# A minibinder against an Alteromonadaceae methyltransferase domain

The target was a methyltransferase domain-containing protein from Alteromonadaceae, possibly one domain of a longer chain. The site centred on its amino-terminal helix, where aromatic and aliphatic side chains lie among lysines, and extended to the adjoining loop, nearby helices and the carboxy-terminal tail.

Target sequence: MLITKVKTKFKQFLRSLKLNKPAHNQFIFGQKLLSDIALDFTIKNLAFSSVLDIGSGAGVHADIFASEGKSVTRFDFGKSRAYTDKNDVIVGDFVNYEFSDKYDLVWASHVLEHTIHTHEFLTKLLAVSSKNGFVAITVPPAKSEFVGGHVTLWTPALLLYRMVLAGFDCKEAVVLNYGYNISVICPAKRNQMEMNDLAWDFNDIERLSEWLPDDIVPRMDGARYGKTYRSTETYLF

Starting binder, with 68 residues and three helices: SEDEMPEDEMEAFLAGLLAATAAGDLAEVKRLANEYVDRMPPGIARDDDDKAYIRFRLYGWIRENILQ

Backbone model:
Amino acid sequence: MLITKVKTKFKQFLRSLKLNKPAHNQFIFGQKLLSDIALDFTIKNLAFSSVLDIGSGAGVHADIFASEGKSVTRFDFGKSRAYTDKNDVIVGDFVNYEFSDKYDLVWASHVLEHTIHTHEFLTKLLAVSSKNGFVAITVPPAKSEFVGGHVTLWTPALLLYRMVLAGFDCKEAVVLNYGYNISVICPAKRNQMEMNDLAWDFNDIERLSEWLPDDIVPRMDGARYGKTYRSTETYLF
Amino acid sequence: SEDEMPEDEMEAFLAGLLAATAAGDLAEVKRLANEYVDRMPPGIARDDDDKAYIRFRLYGWIRENILQ
């Protein structure tokens, strides 16, 4: 490869970093924007027109999607301190709410860890997704500390596992691990899993492996069905 | 400036990537990429989360443009 061509492409890449940084990062609020890499990934790499923002809070992610020309439906439980009153926010319990539309991107940033009925929540995410749509879930990484409002703890592998159990085909899922975020961005594609085919033992990973990403092995020592999840540090090599 | 990497640092980085790739040394490719991002000034990478994002993007660029 000629060094001159590589230099030209690399200068274009460096310019793209300046142009494509999230607009609402620390400069507007003095705090790092949660899920910012997943947000950037979806905007730049996925084709979608409509977004359902679940747990929209102050509307920061929704505002960014809207600034990129997306049709955004804002949904919130309506009781957290992060929630602020906004026109056009649907207030309700996501699991029990009856949606009349499907969405090209279903966005659930820092919501899943608050769910008591986690399986039903995950199945609902898939149910409200349009054909050929995507689901993007972000959760904080597991830690041993007790945090009020966090009723589940997540690792990248467990999130994939729970998504497959809920009916997702995660074969083509993108898994990002960065700062206070584990993001899974997955086509809204159904698997053929039957719950009654599971034995609830270590062999279930093999039974489900056709719907898990290929690159989660061998970081799960002793687990031949685990695949290397992608993180910002290990994504490519 | 605080908004740019020096031209000579960029050229050394790219030359190092090409040499490591020709040697089949993917660990060295990763080390060089991490070092380059870690040295980015605040005008490019404001904090560790920016560096994580840029590292993600840089690894993708390397795979598509260097490791082909």

All structures and binding outcomes here were computed, and none was measured in an assay. Each trial introduced mutations into the best binder so far, called the baseline, and was compared with it.

## The target's first helix and tail

Trial 1 combined M40H+I54F. The binder's Met40 grazed target Leu14, and its Ile54 rested on target Leu17. Predicted affinity was essentially unchanged, so the baseline stayed. His40 had no lasting contact, while Phe54 reached target Phe13, Leu14 and Leu17. The pose shifted and contacts elsewhere disappeared, perhaps offsetting the broader hydrophobic coverage.

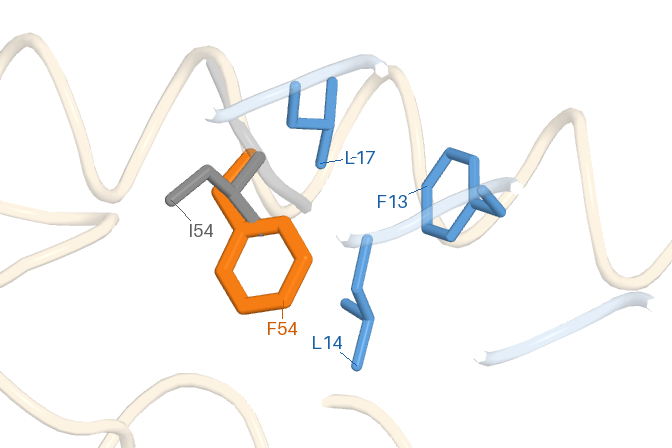
I54F beside target Phe13, Leu14 and Leu17, with the old binder overlaid on the new pose, the old side chain gray, the new one orange and target residues blue. Only one of the repeated predictions is pictured each time, with dashes for its possible hydrogen bonds; only those that persist from model to model count as bonds in the text.

In trial 2, I62L altered a helix 3 residue that only brushed target Phe237. Predicted affinity held steady, and the mutation was not kept. Leu62 made no stable contact, and the salt bridge from binder Asp50 to target Lys21 was lost, suggesting that neither interaction contributed much.

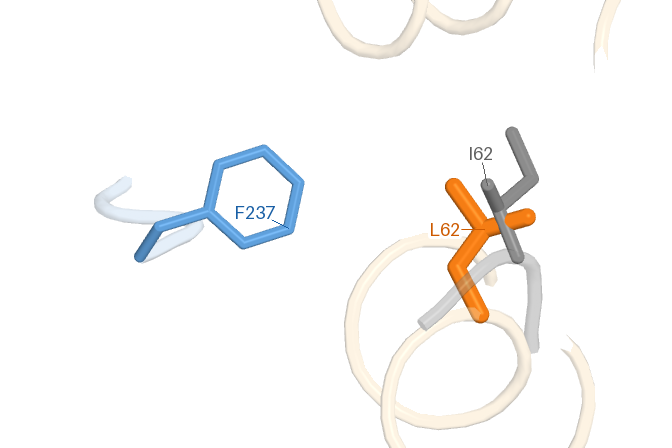
I62L near target Phe237.

Trial 3 paired D47T+W61V. The binder's loop residue Asp47 had no regular partner, whereas its Trp61 lay against target Lys9, Phe10 and Phe13. The variant came out behind in the prediction and could not be placed reliably. Valine probably covered too little of the aromatic patch, although D47T may also have contributed.

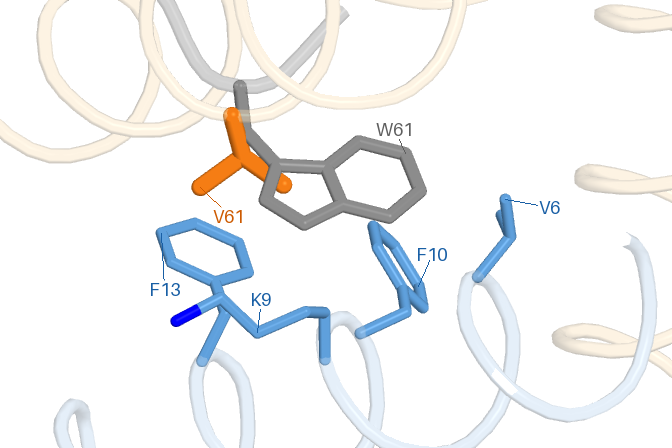
W61V with target Val6, Lys9, Phe10 and Phe13.

## The end of helix 3 and its neighbours

Trial 4, M5F+E64H, changed two residues without lasting target contacts, one before helix 1 and one late in helix 3. Predicted affinity increased greatly, and this design became the baseline. Phe5 made no steady contact either, but His64 packed against target Glu68 and Gly69. The pose shifted: binder Tyr53 left target Ile37, and the binder's loop gained backbone hydrogen bonds with target Lys21 and Pro22. Removing a negative charge near target Glu68 plausibly helped, but neither mutation was tested alone.

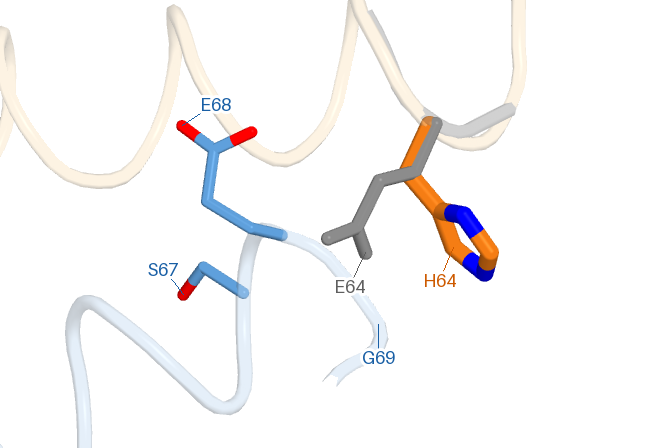
E64H with target Ser67, Glu68 and Gly69, the old binder overlaid on the new pose.

In trial 5, L58F+H64E replaced the leucine lying on target Phe10 and Phe13 and the histidine against target Glu68 and Gly69. Predicted affinity was far lower, and no dependable binding arrangement emerged. The larger ring might have crowded the target's phenylalanines, the restored glutamate might have repelled its Glu68, or both.

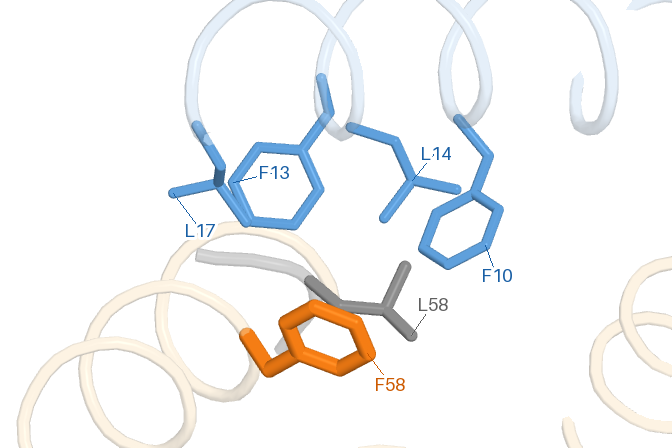
L58F with target Phe10, Phe13, Leu14 and Leu17.

Trial 6 introduced L14V+R63K. Binder Leu14 in helix 1 touched target Val6, Lys7 and Phe10, and binder Arg63 formed a salt bridge with target Glu68. Predicted affinity decreased sharply, and the binder's position became uncertain. Either conservative exchange could have been responsible: valine is shorter and less suited to helices than leucine, and lysine lacks arginine's broad hydrogen-bonding group.

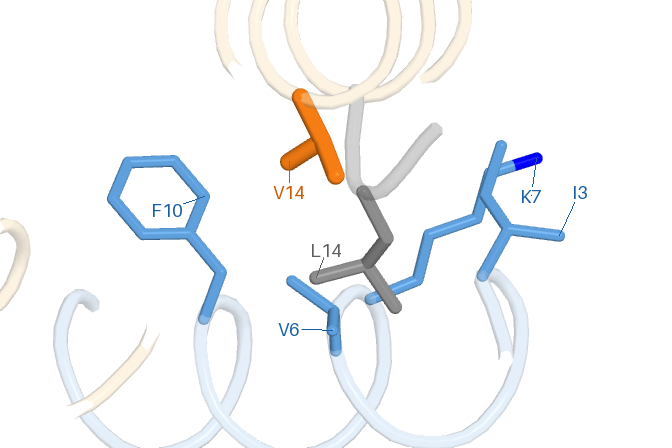
L14V with target Ile3, Val6, Lys7 and Phe10.

E7D, in trial 7, shortened a helix 1 glutamate that formed salt bridges with target Lys7 and Lys11. Predicted affinity stayed about level, and the baseline was retained. Asp7 paired only with target Lys11, which suggested some latitude in the reach of this acid.

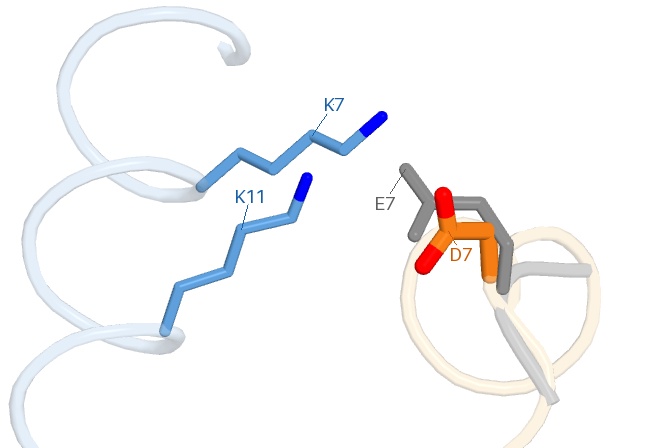
E7D beside target Lys7 and Lys11.

Trial 8 made V29I+H64E. Binder Val29 in helix 2 leaned on target Phe237, and binder His64 on target Glu68 and Gly69. This design came out far behind in the prediction. The pose moved, Ile29 merely skimmed target Leu236, and Glu64 found no stable partner. Both trials restoring Glu64 had now fared badly, supporting a preference for histidine, though each carried another mutation.

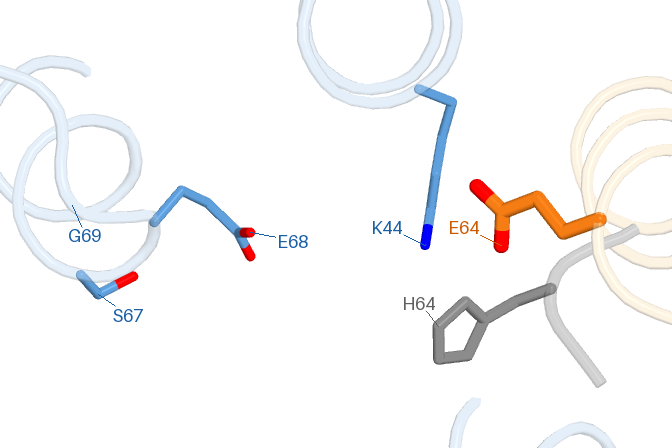
H64E with target Lys44, Ser67, Glu68 and Gly69.

## The loops and the body of helix 3

Trial 9 combined N34E+D49L. Binder Asn34 in helix 2 had no steady target contact, while Asp49, early in helix 3, lay against target Gln31. Predicted affinity was higher, and both mutations entered the baseline. Glu34 made no lasting contact, but Leu49 met target His24, Ile28 and Gln31. Leucine is cheaper to bury than a carboxylate and probably suited this loop better, although N34E could have helped indirectly.

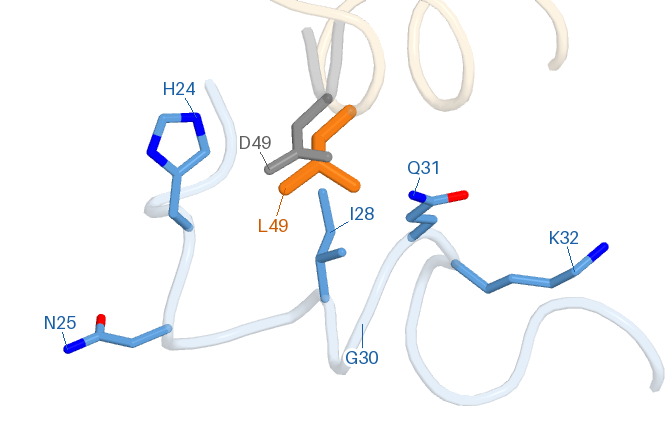
D49L among target His24, Ile28, Gly30, Gln31 and Lys32.

In trial 10, F56Y+I66V altered two helix 3 residues. Phe56 contacted target Leu33, Asp36, Leu39, Ile64, Tyr235 and Leu236, and Ile66 touched target Val6. Predicted affinity scarcely moved, and neither mutation was adopted. Tyr56 hydrogen-bonded to target Asp36 but lost target Leu39 and Leu236, while Val66 lost its contact. The new bond may simply have balanced the lost packing.

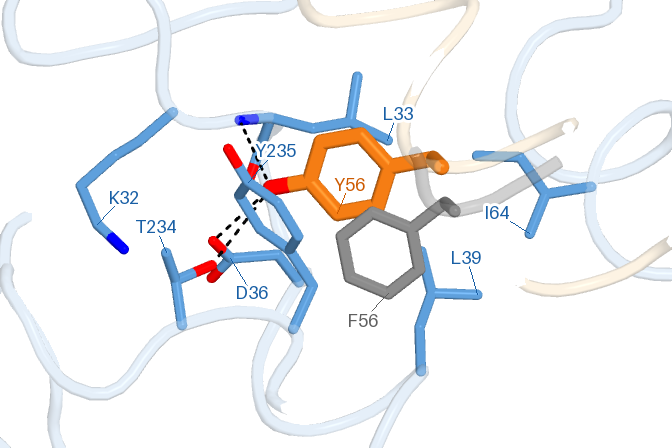
F56Y with target Leu33, Asp36, Leu39, Ile64 and Tyr235.

Trial 11 was R46P+G60N. The binder's loop residue Arg46 hydrogen-bonded to the backbone of target Pro22, despite the like charge of target Lys21 nearby. Binder Gly60 lightly touched target Ser67 and Glu68. Predicted affinity decreased steeply. Pro46 had no stable contact, Asn60 only grazed target Asp40 and Glu68, and binder residues 47 and 49 lost target His24. Proline may have distorted the loop, or asparagine may have needed more room than was available.

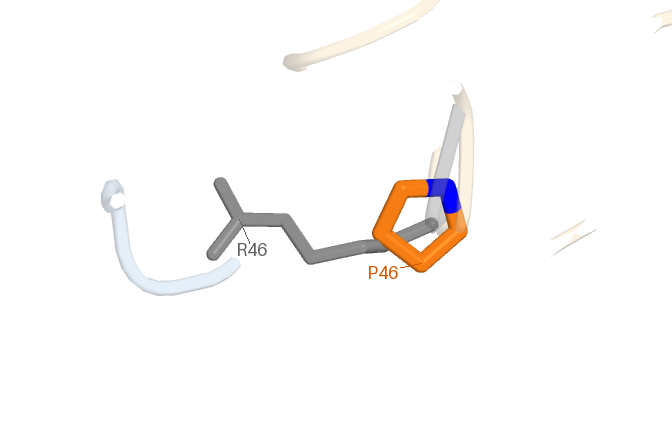
R46P, the old binder overlaid on the new pose, with no target residue near enough to be drawn.

Trial 12 tested F56L alone, replacing the ring that spanned target Leu33, Asp36, Leu39, Ile64, Tyr235 and Leu236. The leucine variant came out behind in the prediction. Of those partners, only Ile64 and Tyr235 remained. Since tyrosine had been tolerated in trial 10, this broad surface appeared to need an aromatic ring's size as well as hydrophobicity.

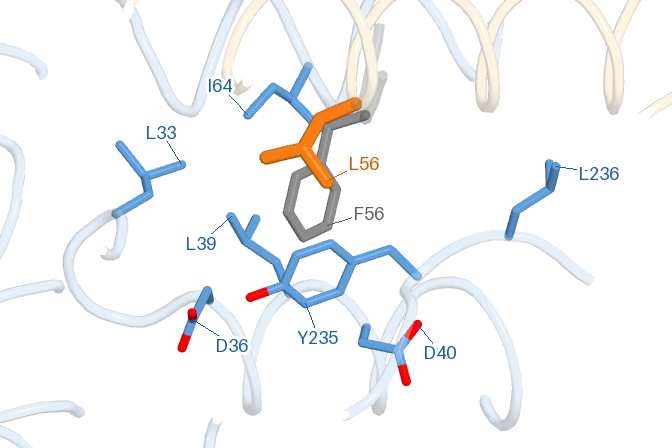
F56L with target Leu33, Asp36, Leu39, Ile64, Tyr235 and Leu236.

## The edge of helix 2

In trial 13, K30P replaced a helix 2 lysine that rested on target Phe237. Predicted affinity increased, and the mutation was carried forward. Pro30 had no steady target contact, and proline usually disrupts helices, so the contacts did not explain the gain.

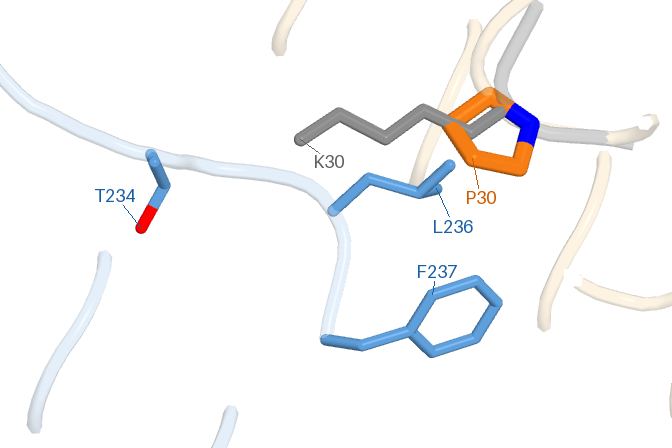
K30P near target Thr234, Leu236 and Phe237.

## The contact face of helix 3

Trial 14 made R57T. Binder Arg57 packed against target Phe13, Leu17, Asp63 and Ile64, hydrogen-bonded to target Ser16 and Ser67, and formed a salt bridge with Asp63. With threonine, predicted affinity was much lower. Thr57 kept some packing and a backbone hydrogen bond with target Ser67, but lost Leu17, Ser16 and the salt bridge. Arginine's long stem and charged tip apparently both suited this mixed surface.

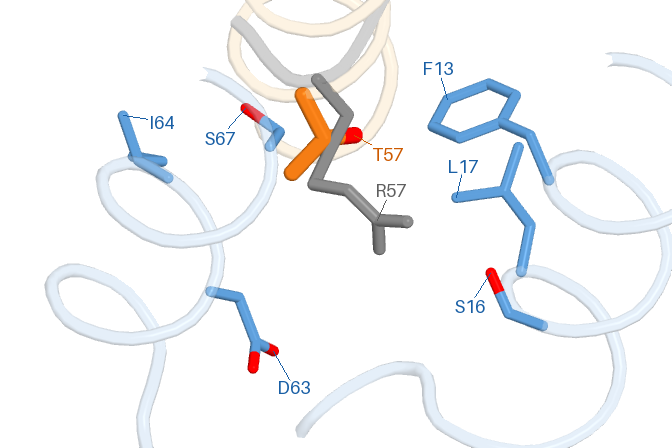
R57T with target Phe13, Ser16, Leu17, Asp63, Ile64 and Ser67.

Y53V, in trial 15, replaced a tyrosine that sat against target Pro22, Leu33, Val60, Asp63 and Ile64 and hydrogen-bonded to Asp63. The variant came out well behind in the prediction, with no trustworthy model of the complex. Valine presumably could not fill that space, and it has no hydroxyl to offer the acid.

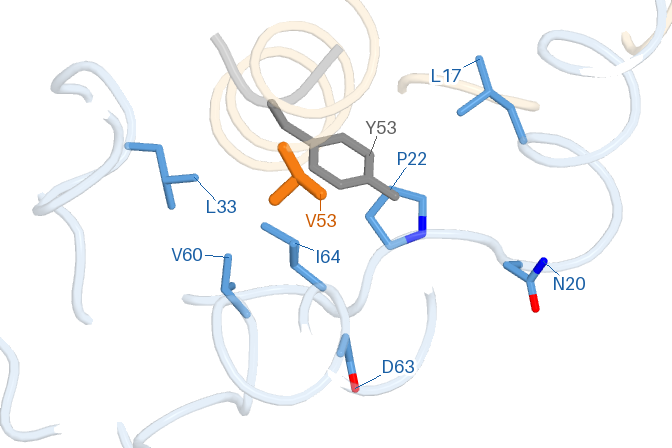
Y53V with target Pro22, Leu33, Val60, Asp63 and Ile64.

Trial 16 paired R63K+N65Y. Binder Arg63 formed a salt bridge with target Glu68, while binder Asn65 just reached target Lys9. Predicted affinity decreased greatly, and the binding geometry was left uncertain. The parallel with trial 6 cast suspicion on the lysine substitution, but the bulky tyrosine could also have interfered.

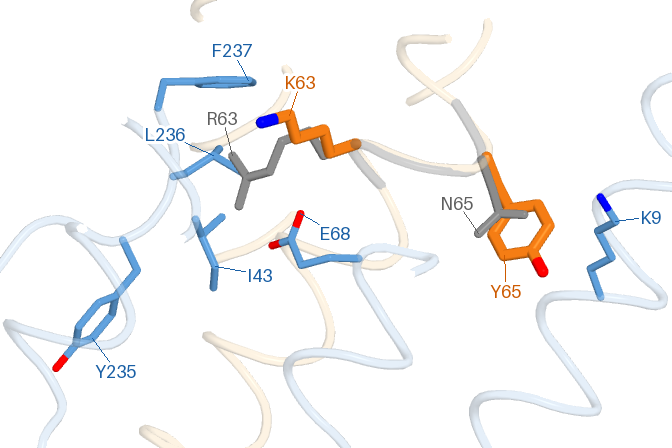
R63K+N65Y overlaid on the earlier design's pose, with target Lys9, Glu68, Tyr235, Leu236 and Phe237.

In trial 17, R57I+Y59V changed the arginine bonded to target Ser16, Asp63 and Ser67 and a tyrosine lying on target Leu236. Predicted affinity was lower. Ile57 packed against target Phe13, Asp63, Ile64 and Ser67 without polar bonds, and Val59 touched target Tyr235 and Leu236. As with threonine, losing arginine's reach and charge was a likely cost, though the share due to Y59V was unknown.

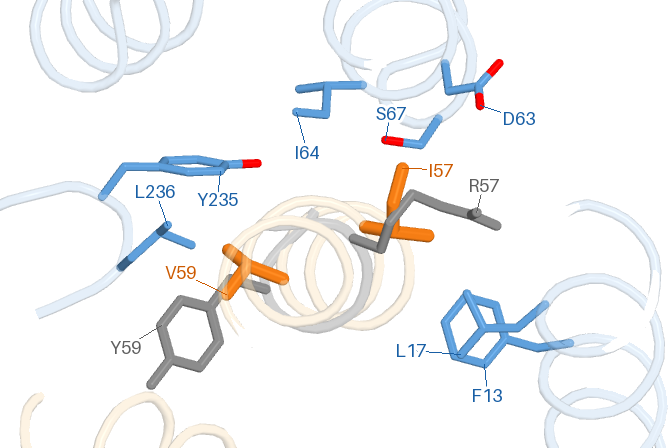
R57I+Y59V with target Phe13, Asp63, Ile64, Ser67, Tyr235 and Leu236.

Trial 18 combined G43M+W61L. The binder's loop residue Gly43 brushed target Lys21. Its Trp61 covered target Lys9, Phe10 and Phe13 and shared a backbone hydrogen bond with target Ser67. The pair came out far behind in the prediction. Met43 only skimmed target Lys18 and Lys21, while Leu61 kept the phenylalanines but lost Lys9 and Ser67. Together with trial 3, this suggested a need for tryptophan's large ring, although losing glycine may also have strained the loop.

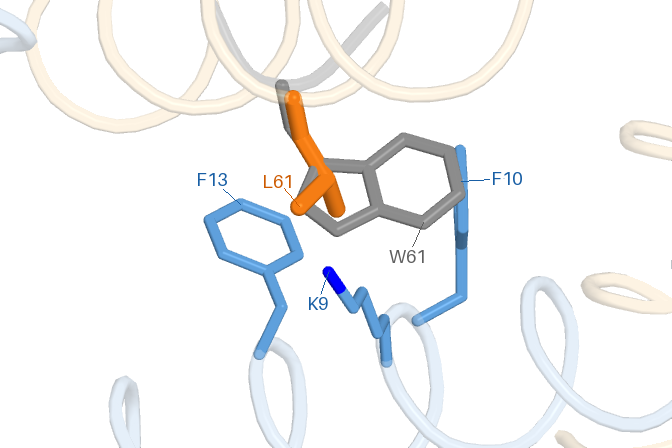
W61L with target Lys9, Phe10 and Phe13, the old binder overlaid on the new pose.

## The whole interface

The best design came from trial 13 and carried M5F+K30P+N34E+D49L+E64H. Its predicted affinity was far higher than that of the starting binder, and its interface was modelled with confidence.

Final sequence: SEDEFPEDEMEAFLAGLLAATAAGDLAEVPRLAEEYVDRMPPGIARDDLDKAYIRFRLYGWIRHNILQ

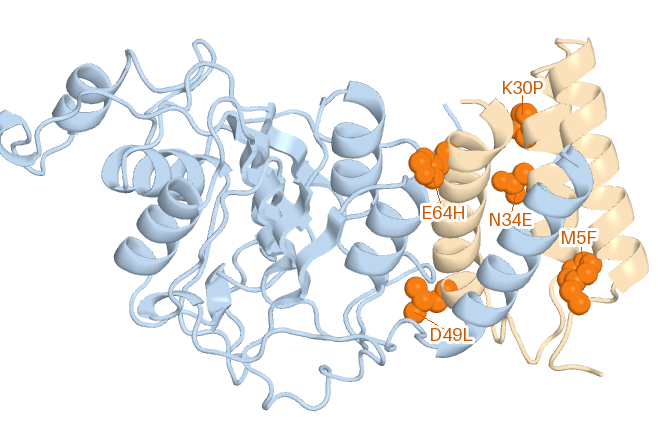
The final complex, with the target pale blue, the binder pale orange and side chains that differ from the start as orange spheres.

The predictions favored an interface carried by the binder's helix 3, with the clearest evidence at three positions. Tyr53 supplied a ring for the target's hydrophobic residues and a hydroxyl for its Asp63. Position 56 suited an aromatic ring over target Leu33 and Ile64, and Arg57 provided a long, positive side chain reaching target Asp63. Smaller replacements at each lowered predicted affinity.

Paired mutations gave less certain support to binder Trp61, Leu58 and Leu14 around target Phe10, Leu49 against the target's loop, and Arg63 and His64 beside target Glu68. An acid at binder position 7 complemented the target's lysines at either length, and Pro30 was favored for unclear reasons. The predictions argued against shrinking the large contact residues and, more tentatively, against glutamate at 64, lysine at 63, and replacing the binder's Gly43, Arg46 or Gly60.